# Side-chain variation in a minibinder against a MarR family regulator

The target was a DNA-binding MarR family transcriptional regulator from *Nocardiopsis*.

Target sequence: MNEASAWVSPLWQLTGFRLIKLGELLQATTASAFEELEVSPRQFHVLAATASMADPSQQELSRALGIDPNVMVGVVDDLERQGLAERVRNPRDRRRYIVTPTARALEVLERARAEAERLERAFFAELNEDERAALHELSGRLVAAHPRVTKTE

Starting binder sequence: SDDDSNLTREELLRELRAILEYAIELKERGASPKEIANLQFYARMHIVMNGLSPDEESIRLAQKLAQ

Predicted complex (target, then binder):
């Protein structure tokens, strides 16, 4: 006996399908917005760390970011050449250098923050503040409860 | 081989987990809320700029940091 109802209901009726698509759209929208920054993602990551840490050495940056020390040397060298970072002698230990972001680097970090905030607001603009808060709470609760997230290896 | 200077997913996840672990360490040592918020933002930017889907361990670290 043939099942004439073998047709599949529109996937759009499934909340899970909408969530998958929403995640894809969010990533696609935000990834392209930062291509115009004149730094690579890794360079940005290192700059952000220099701005956040108290007087970090290259070794401390490597440890904090999980970046191979040889790779870190090259990244800091490139940042210095671009005028985005500088090595400064540690006044408390002259044998050590501090990696410090320049004023230009701080401007890059601020532009990235402002753009990320703008894109976040634009992406959710169809929702009011209560709806955004509800989405935040509900999505967080579902993730936190999932066995793959709660299971410790 | 054909390396276009992109990191592997495994390398990117290692870097993401490292900054989250560092932020947790700083929070435990009394870092300011602003310092923690900056590190959380930078972890988010690492995800966004690399198109990275966080793994379950990164999610657990992020939840621990948010407590």

All structures and binding effects described here were computed, and none of the binders was made or assayed.

## Helix 3 and the middle of helix 2

The first candidate carried R60H and was predicted to bind more weakly than the starting design, the initial reference. In binder helix 3, Arg60 had rested against target Val149 and hydrogen-bonded to the backbone of Arg148, Val149 and Lys151. Histidine probably lacked the reach for these bonds, although the variant could not be placed reliably.

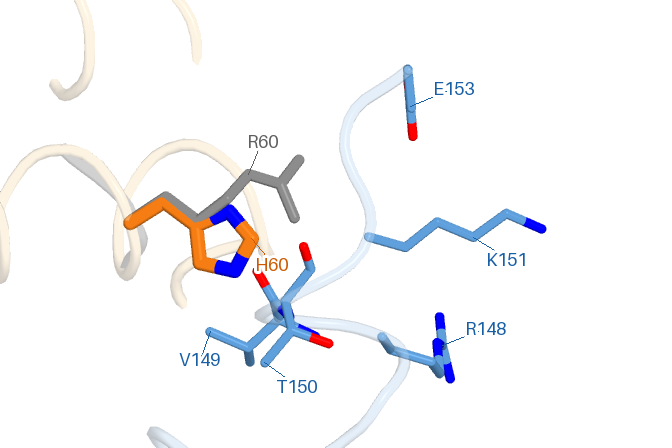
R60H overlaid on the reference pose near target Arg148, Val149 and Lys151, with the old side chain gray, the new one orange and target residues blue. Throughout, dashed lines are the polar contacts of just the one model drawn; the discussion ignores those that don't recur across predictions.

R60E, at the same position, also ranked lower and gave no dependable pose. A charged glutamate cannot donate hydrogen bonds to backbone carbonyls as arginine does, which may have loosened this end of the interface.

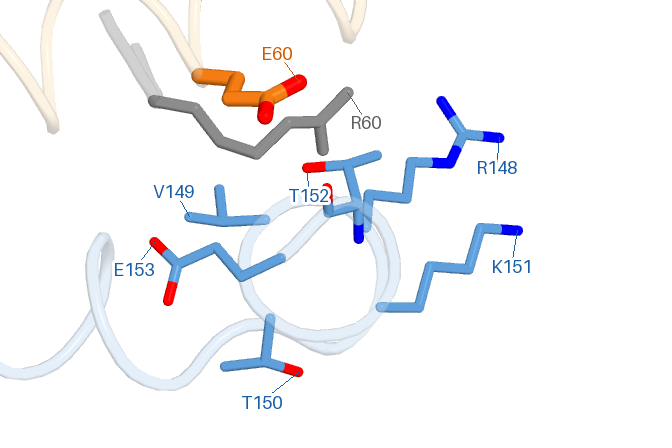
R60E beside target residues Arg148 to Glu153.

With L7E and F41L together, predicted binding was far weaker. Binder Leu7, in a loop, had touched target Arg42, while Phe41 in helix 2 had lain against target Arg113 and Ala116. Both mutations reduced nonpolar surface, but the variant's placement was uncertain and neither could be blamed alone.

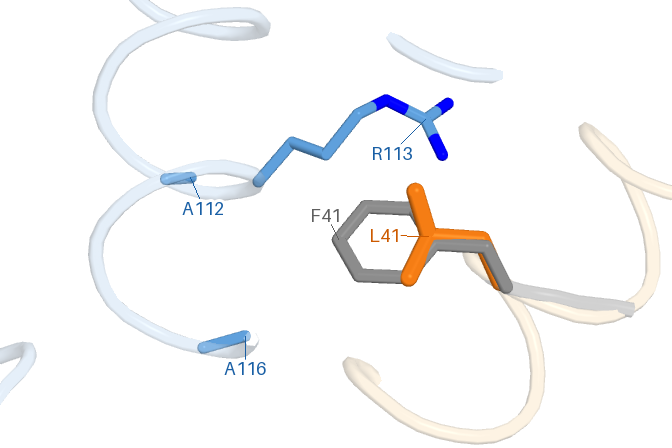
F41L overlaid on the reference pose near target Ala112, Arg113 and Ala116.

L39W, in helix 2, came out ahead in the prediction and became the reference. Leucine had contacted only target Ser52, whereas tryptophan hydrogen-bonded to that serine and reached Ala49, Met53, Ala64 and Leu65. The broad indole ring, with its NH donor, appeared well suited to a nonpolar patch with a polar edge. Binder Tyr42 and Arg44 also gained hydrogen bonds to the target backbone at Ala48 and Ala116, respectively.

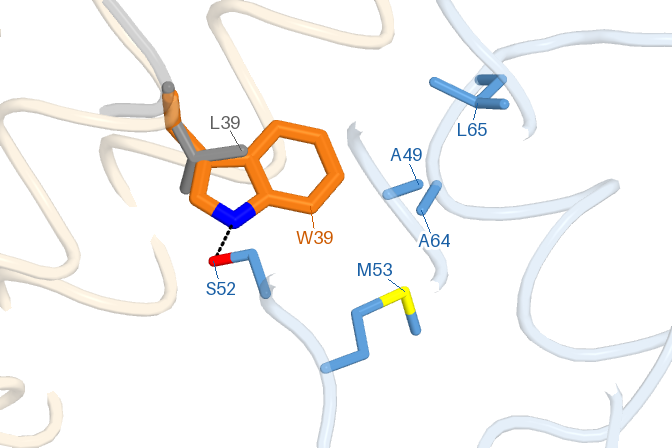
L39W among target Ala49, Ser52, Met53, Ala64 and Leu65.

Combining E56Q and R60N in helix 3 reduced predicted binding, and the pair was dropped. Binder Glu56 had formed a salt bridge with target Arg148, next to the backbone held by binder Arg60. Neutral amides would forfeit the charge pairing and shorten the reach from position 60, though no trustworthy pose was available to confirm either effect.

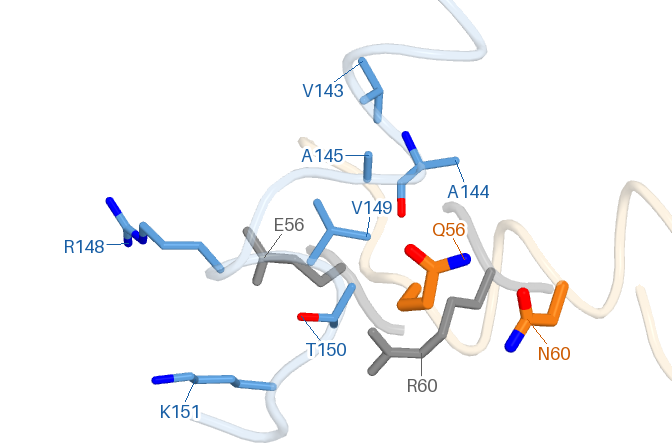
E56Q and R60N near target Arg148, Val149 and Lys151.

## Helix 1 and the later turns of helix 2

The N50Y candidate was predicted to bind more tightly and replaced the reference. At this position late in helix 2, both asparagine and tyrosine lay against target Pro41. Aromatic rings often stack favorably on proline, but the unchanged contact did not itself explain the gain.

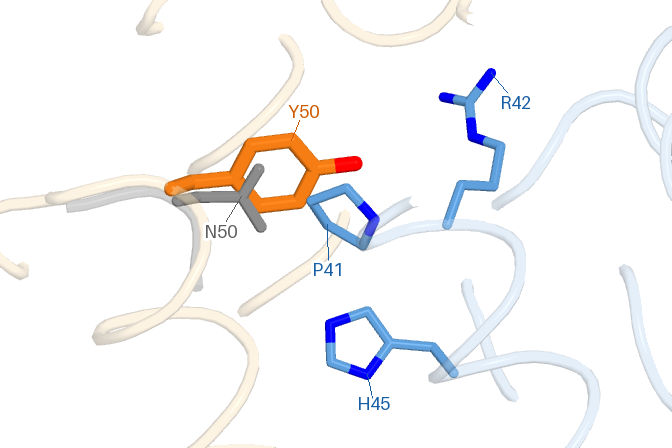
N50Y beside target Pro41, Arg42 and His45.

Y22I, in helix 1, ranked far lower. Binder Tyr22 had leaned on target Ala64, and with isoleucine the complex could no longer be modelled with confidence. The shorter, branched side chain may have been unable to cover the surface that the ring had reached.

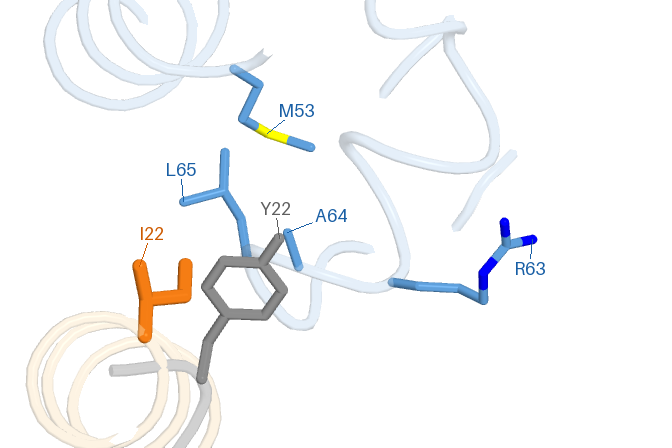
Y22I near target Met53, Arg63, Ala64 and Leu65.

A candidate pairing F41E with R60E came out far behind in the prediction, with no reliable binding arrangement. It removed both the ring lying against target Arg113 and Ala116 and the arginine bonded to the target backbone around Val149. The drop exceeded that of R60E alone, suggesting a cost at binder position 41, although the two comparisons used different references.

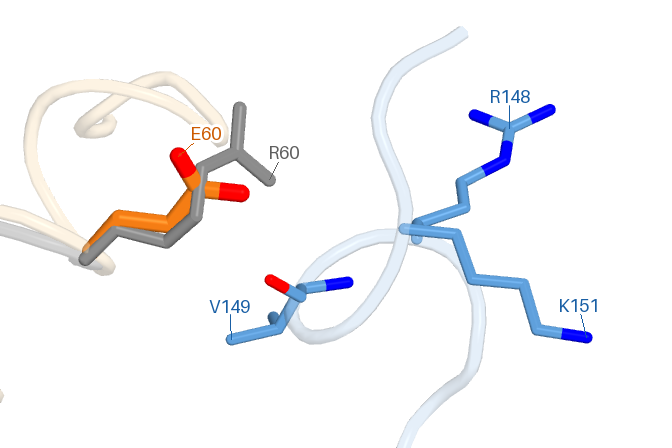
R60E overlaid on the reference pose near target Arg148, Val149 and Lys151.

D4Q with R44I left predicted binding essentially unchanged, and neither was kept. Binder Asp4, in a loop, had hydrogen-bonded to target Ser40 and the Arg42 backbone, whereas glutamine only grazed target Pro41. Isoleucine at binder position 44 gave up a salt bridge to target Glu120 and the bond to the Ala116 backbone. These polar contacts may have contributed little, or a new backbone hydrogen bond between binder His46 and target His45 may have compensated.

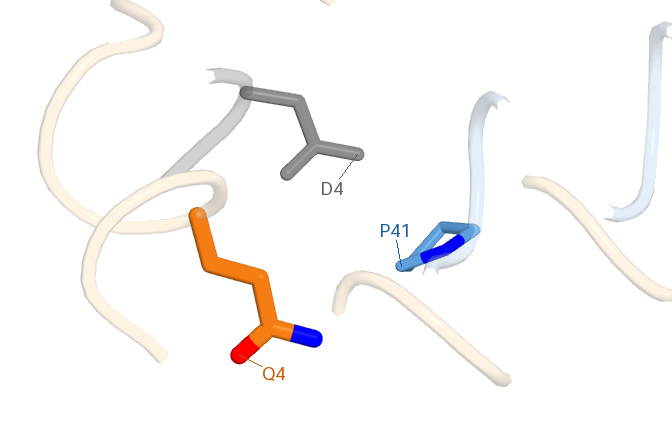
D4Q near target Pro41, with the reference binder overlaid on the new pose.

Predicted binding was stronger with D2S and V48L, and both were carried forward. Binder position 2 had no persistent target contact before or after. In helix 2, Leu48 kept valine's partners, target Thr30 and Phe34. Nearby, binder Met49 gained contact with that phenylalanine, while binder Leu52 lost its backbone hydrogen bond to target Gln27. Leucine's longer reach and greater helix propensity made V48L the more plausible contributor, but no candidate isolated it.

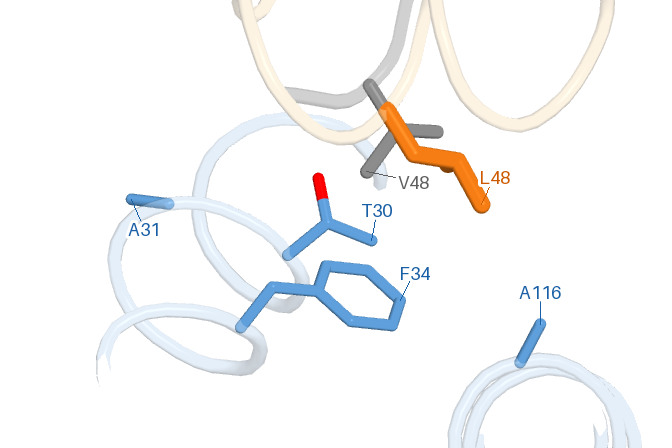
V48L beside target Thr30, Ala31, Phe34 and Ala116.

## Helix 2 opposite target Ala48, with helices 1 and 3

The next candidate, Y42F with Q63R, ranked higher and became the reference. Binder Phe42 stayed against target Ala48 and Ser52 without tyrosine's hydrogen bonds to them. In helix 3, the binder's new Arg63 settled against target Ala144, which glutamine had only brushed, while binder Arg60 lost its bond to target Lys151. The hydroxyl thus seemed dispensable, though the gain belonged to the pair.

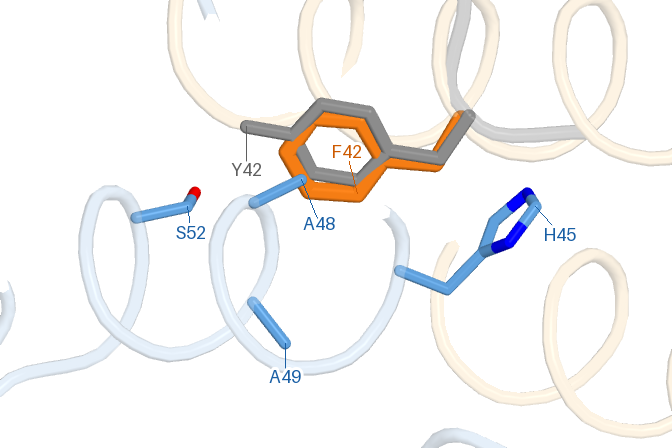
Y42F among target His45, Ala48, Ala49 and Ser52.

F42I and R60E together improved predicted binding, and both entered the reference. Binder Ile42 kept target Ala48 and exchanged Ser52 for His45 and Ala49, while binder Phe41 shifted from target Ala116 toward Phe44. Binder Glu60 lost arginine's backbone bonds and scarcely reached target Val149. Because R60E alone had ranked lower earlier, a better fit at position 42 probably outweighed its cost, or that cost had diminished as the interface changed.

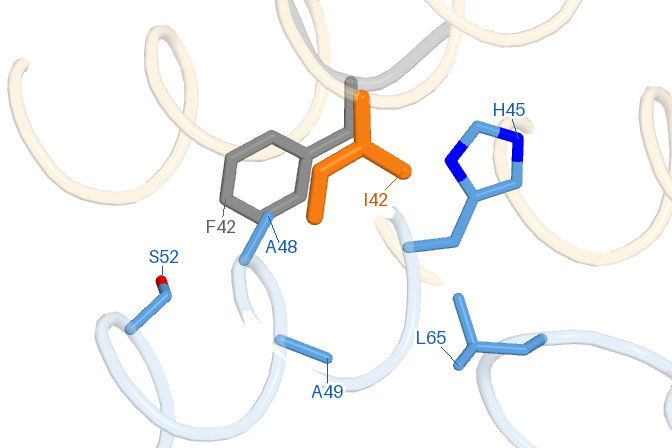
F42I among target His45, Ala48, Ala49, Ser52 and Leu65.

With I42V, the binder was predicted to bind more weakly. Valine, shorter by one carbon, retained target Ala48 but lost His45 and Ala49, and binder Trp39 no longer hydrogen-bonded to target Ser52. New contacts from binder His46 and Tyr50 to target His45 apparently did not make up the difference, and isoleucine stayed.

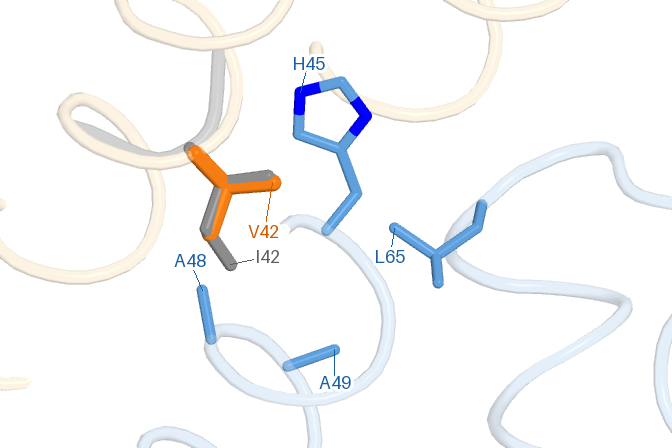
I42V near target His45, Ala48, Ala49 and Leu65.

E15L combined with F41E also came out behind in the prediction. In helix 1, Leu15 touched target Gly66 in place of glutamate's salt bridge to Arg42. Binder Glu41 kept contact with target Arg113 but lost the ring's other partners, Phe44 and Ala112. Binder Leu7 and Ile19 also parted from target Arg42 and Leu65, respectively. Despite some new contacts along helix 2, either the lost charge pair or the lost ring could have accounted for the decline.

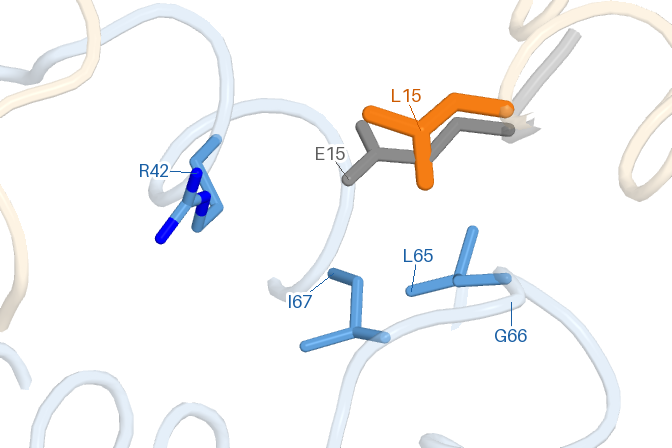
E15L near target Arg42, Leu65, Gly66 and Ile67.

## The aromatic residues of helix 2 and the binder's periphery

H46F ranked about level with the reference and was not adopted. Either ring lay against target His45, with phenylalanine hydrogen-bonding through the backbone. Binder Tyr50 gained contact with that histidine as binder Ile42 lost it, and binder Trp39 touched target Ser52 without its hydrogen bond. The position appeared to tolerate both a polar and a nonpolar ring.

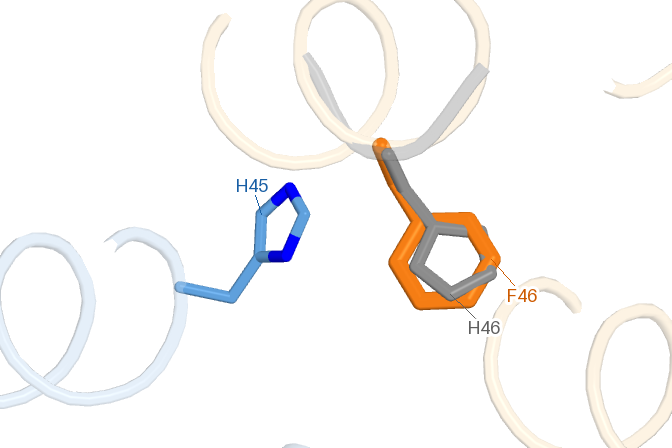
H46F beside target His45.

Introducing W39F and H46F together likewise made little difference to predicted binding, so the reference stood. Binder Phe39 covered target Ala49, Ser52, Met53 and Ala64, but lacked tryptophan's hydrogen bond and its reach to Leu65. Binder Phe46 again met target His45. Since H46F alone had been neutral, aromatic coverage at position 39 seemed more important than the indole's hydrogen bond.

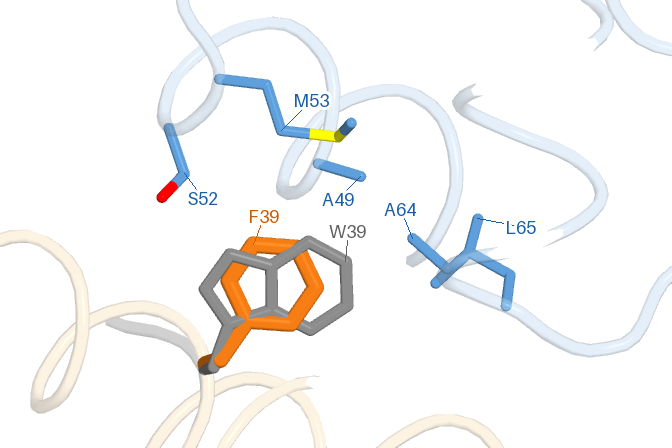
W39F among target Ala49, Ser52, Met53, Ala64 and Leu65.

For S2E with E57M, predicted binding was about the same, and neither was retained. Binder Ser2 had only skimmed target Val75 and Asp78, and glutamate found no lasting partner. Position 57 in helix 3 made no stable target contact with either side chain. Binder Asn38 gained a contact with target Ser52, without evident benefit.

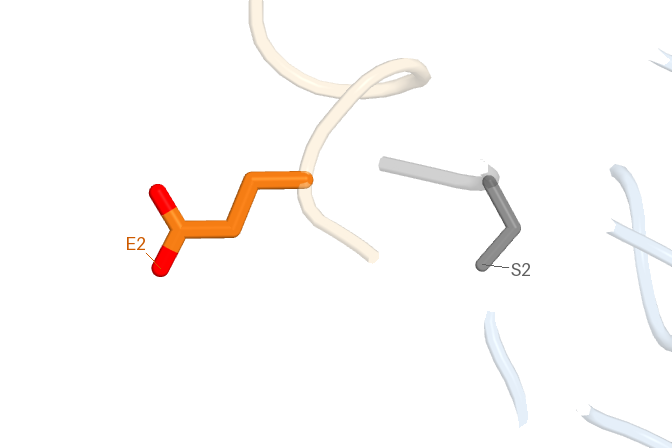
S2E with the reference binder overlaid on the new pose and no target residue near enough to be drawn.

## The interface as a whole

The best design was the candidate that introduced F42I and R60E. It ranked far higher than the starting binder, from which it differed by D2S, L39W, Y42I, V48L, N50Y, R60E and Q63R, and its interface was predicted with confidence.

Final binder sequence: SSDDSNLTREELLRELRAILEYAIELKERGASPKEIANWQFIARMHILMYGLSPDEESIELARKLAQ

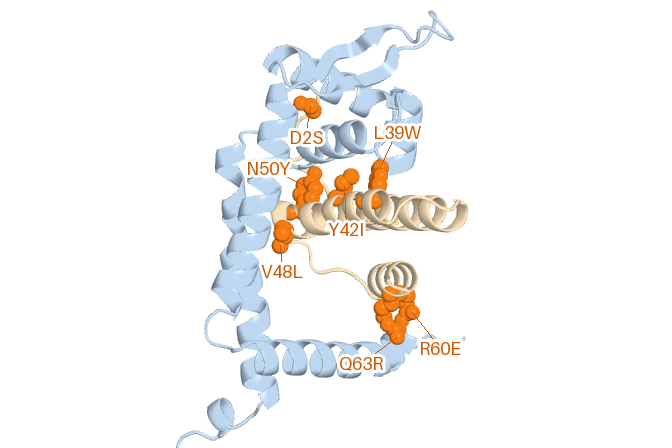
The final complex, with the target pale blue, the binder pale orange and side chains that differ from the start shown as orange spheres.

The predictions favored a largely nonpolar face on binder helix 2. It carried an aromatic ring at 39 over target Ala49, Met53 and Ala64, isoleucine at 42 against target His45, Ala48 and Ala49, and tyrosine at 50 beside target Pro41. Binder Phe41 and Leu48 belonged to the same face, although their support came only from paired mutations. Binder Met45 and Met49 met target Phe34 and Phe44 but were never varied, and position 46 accepted histidine or phenylalanine.

Around this core, the favored binder kept Tyr22 against target Ala64, with Glu15 and Glu56 opposite target Arg42 and Arg148, and placed its own Arg63 against target Ala144. Arginine was preferred at binder position 60 when that site alone was varied, yet it was not essential alongside Ile42. The predictions argued against isoleucine at 22, leucine at 39 and valine at 42, and against combinations that removed the ring at 41 or the acids at 15 and 56.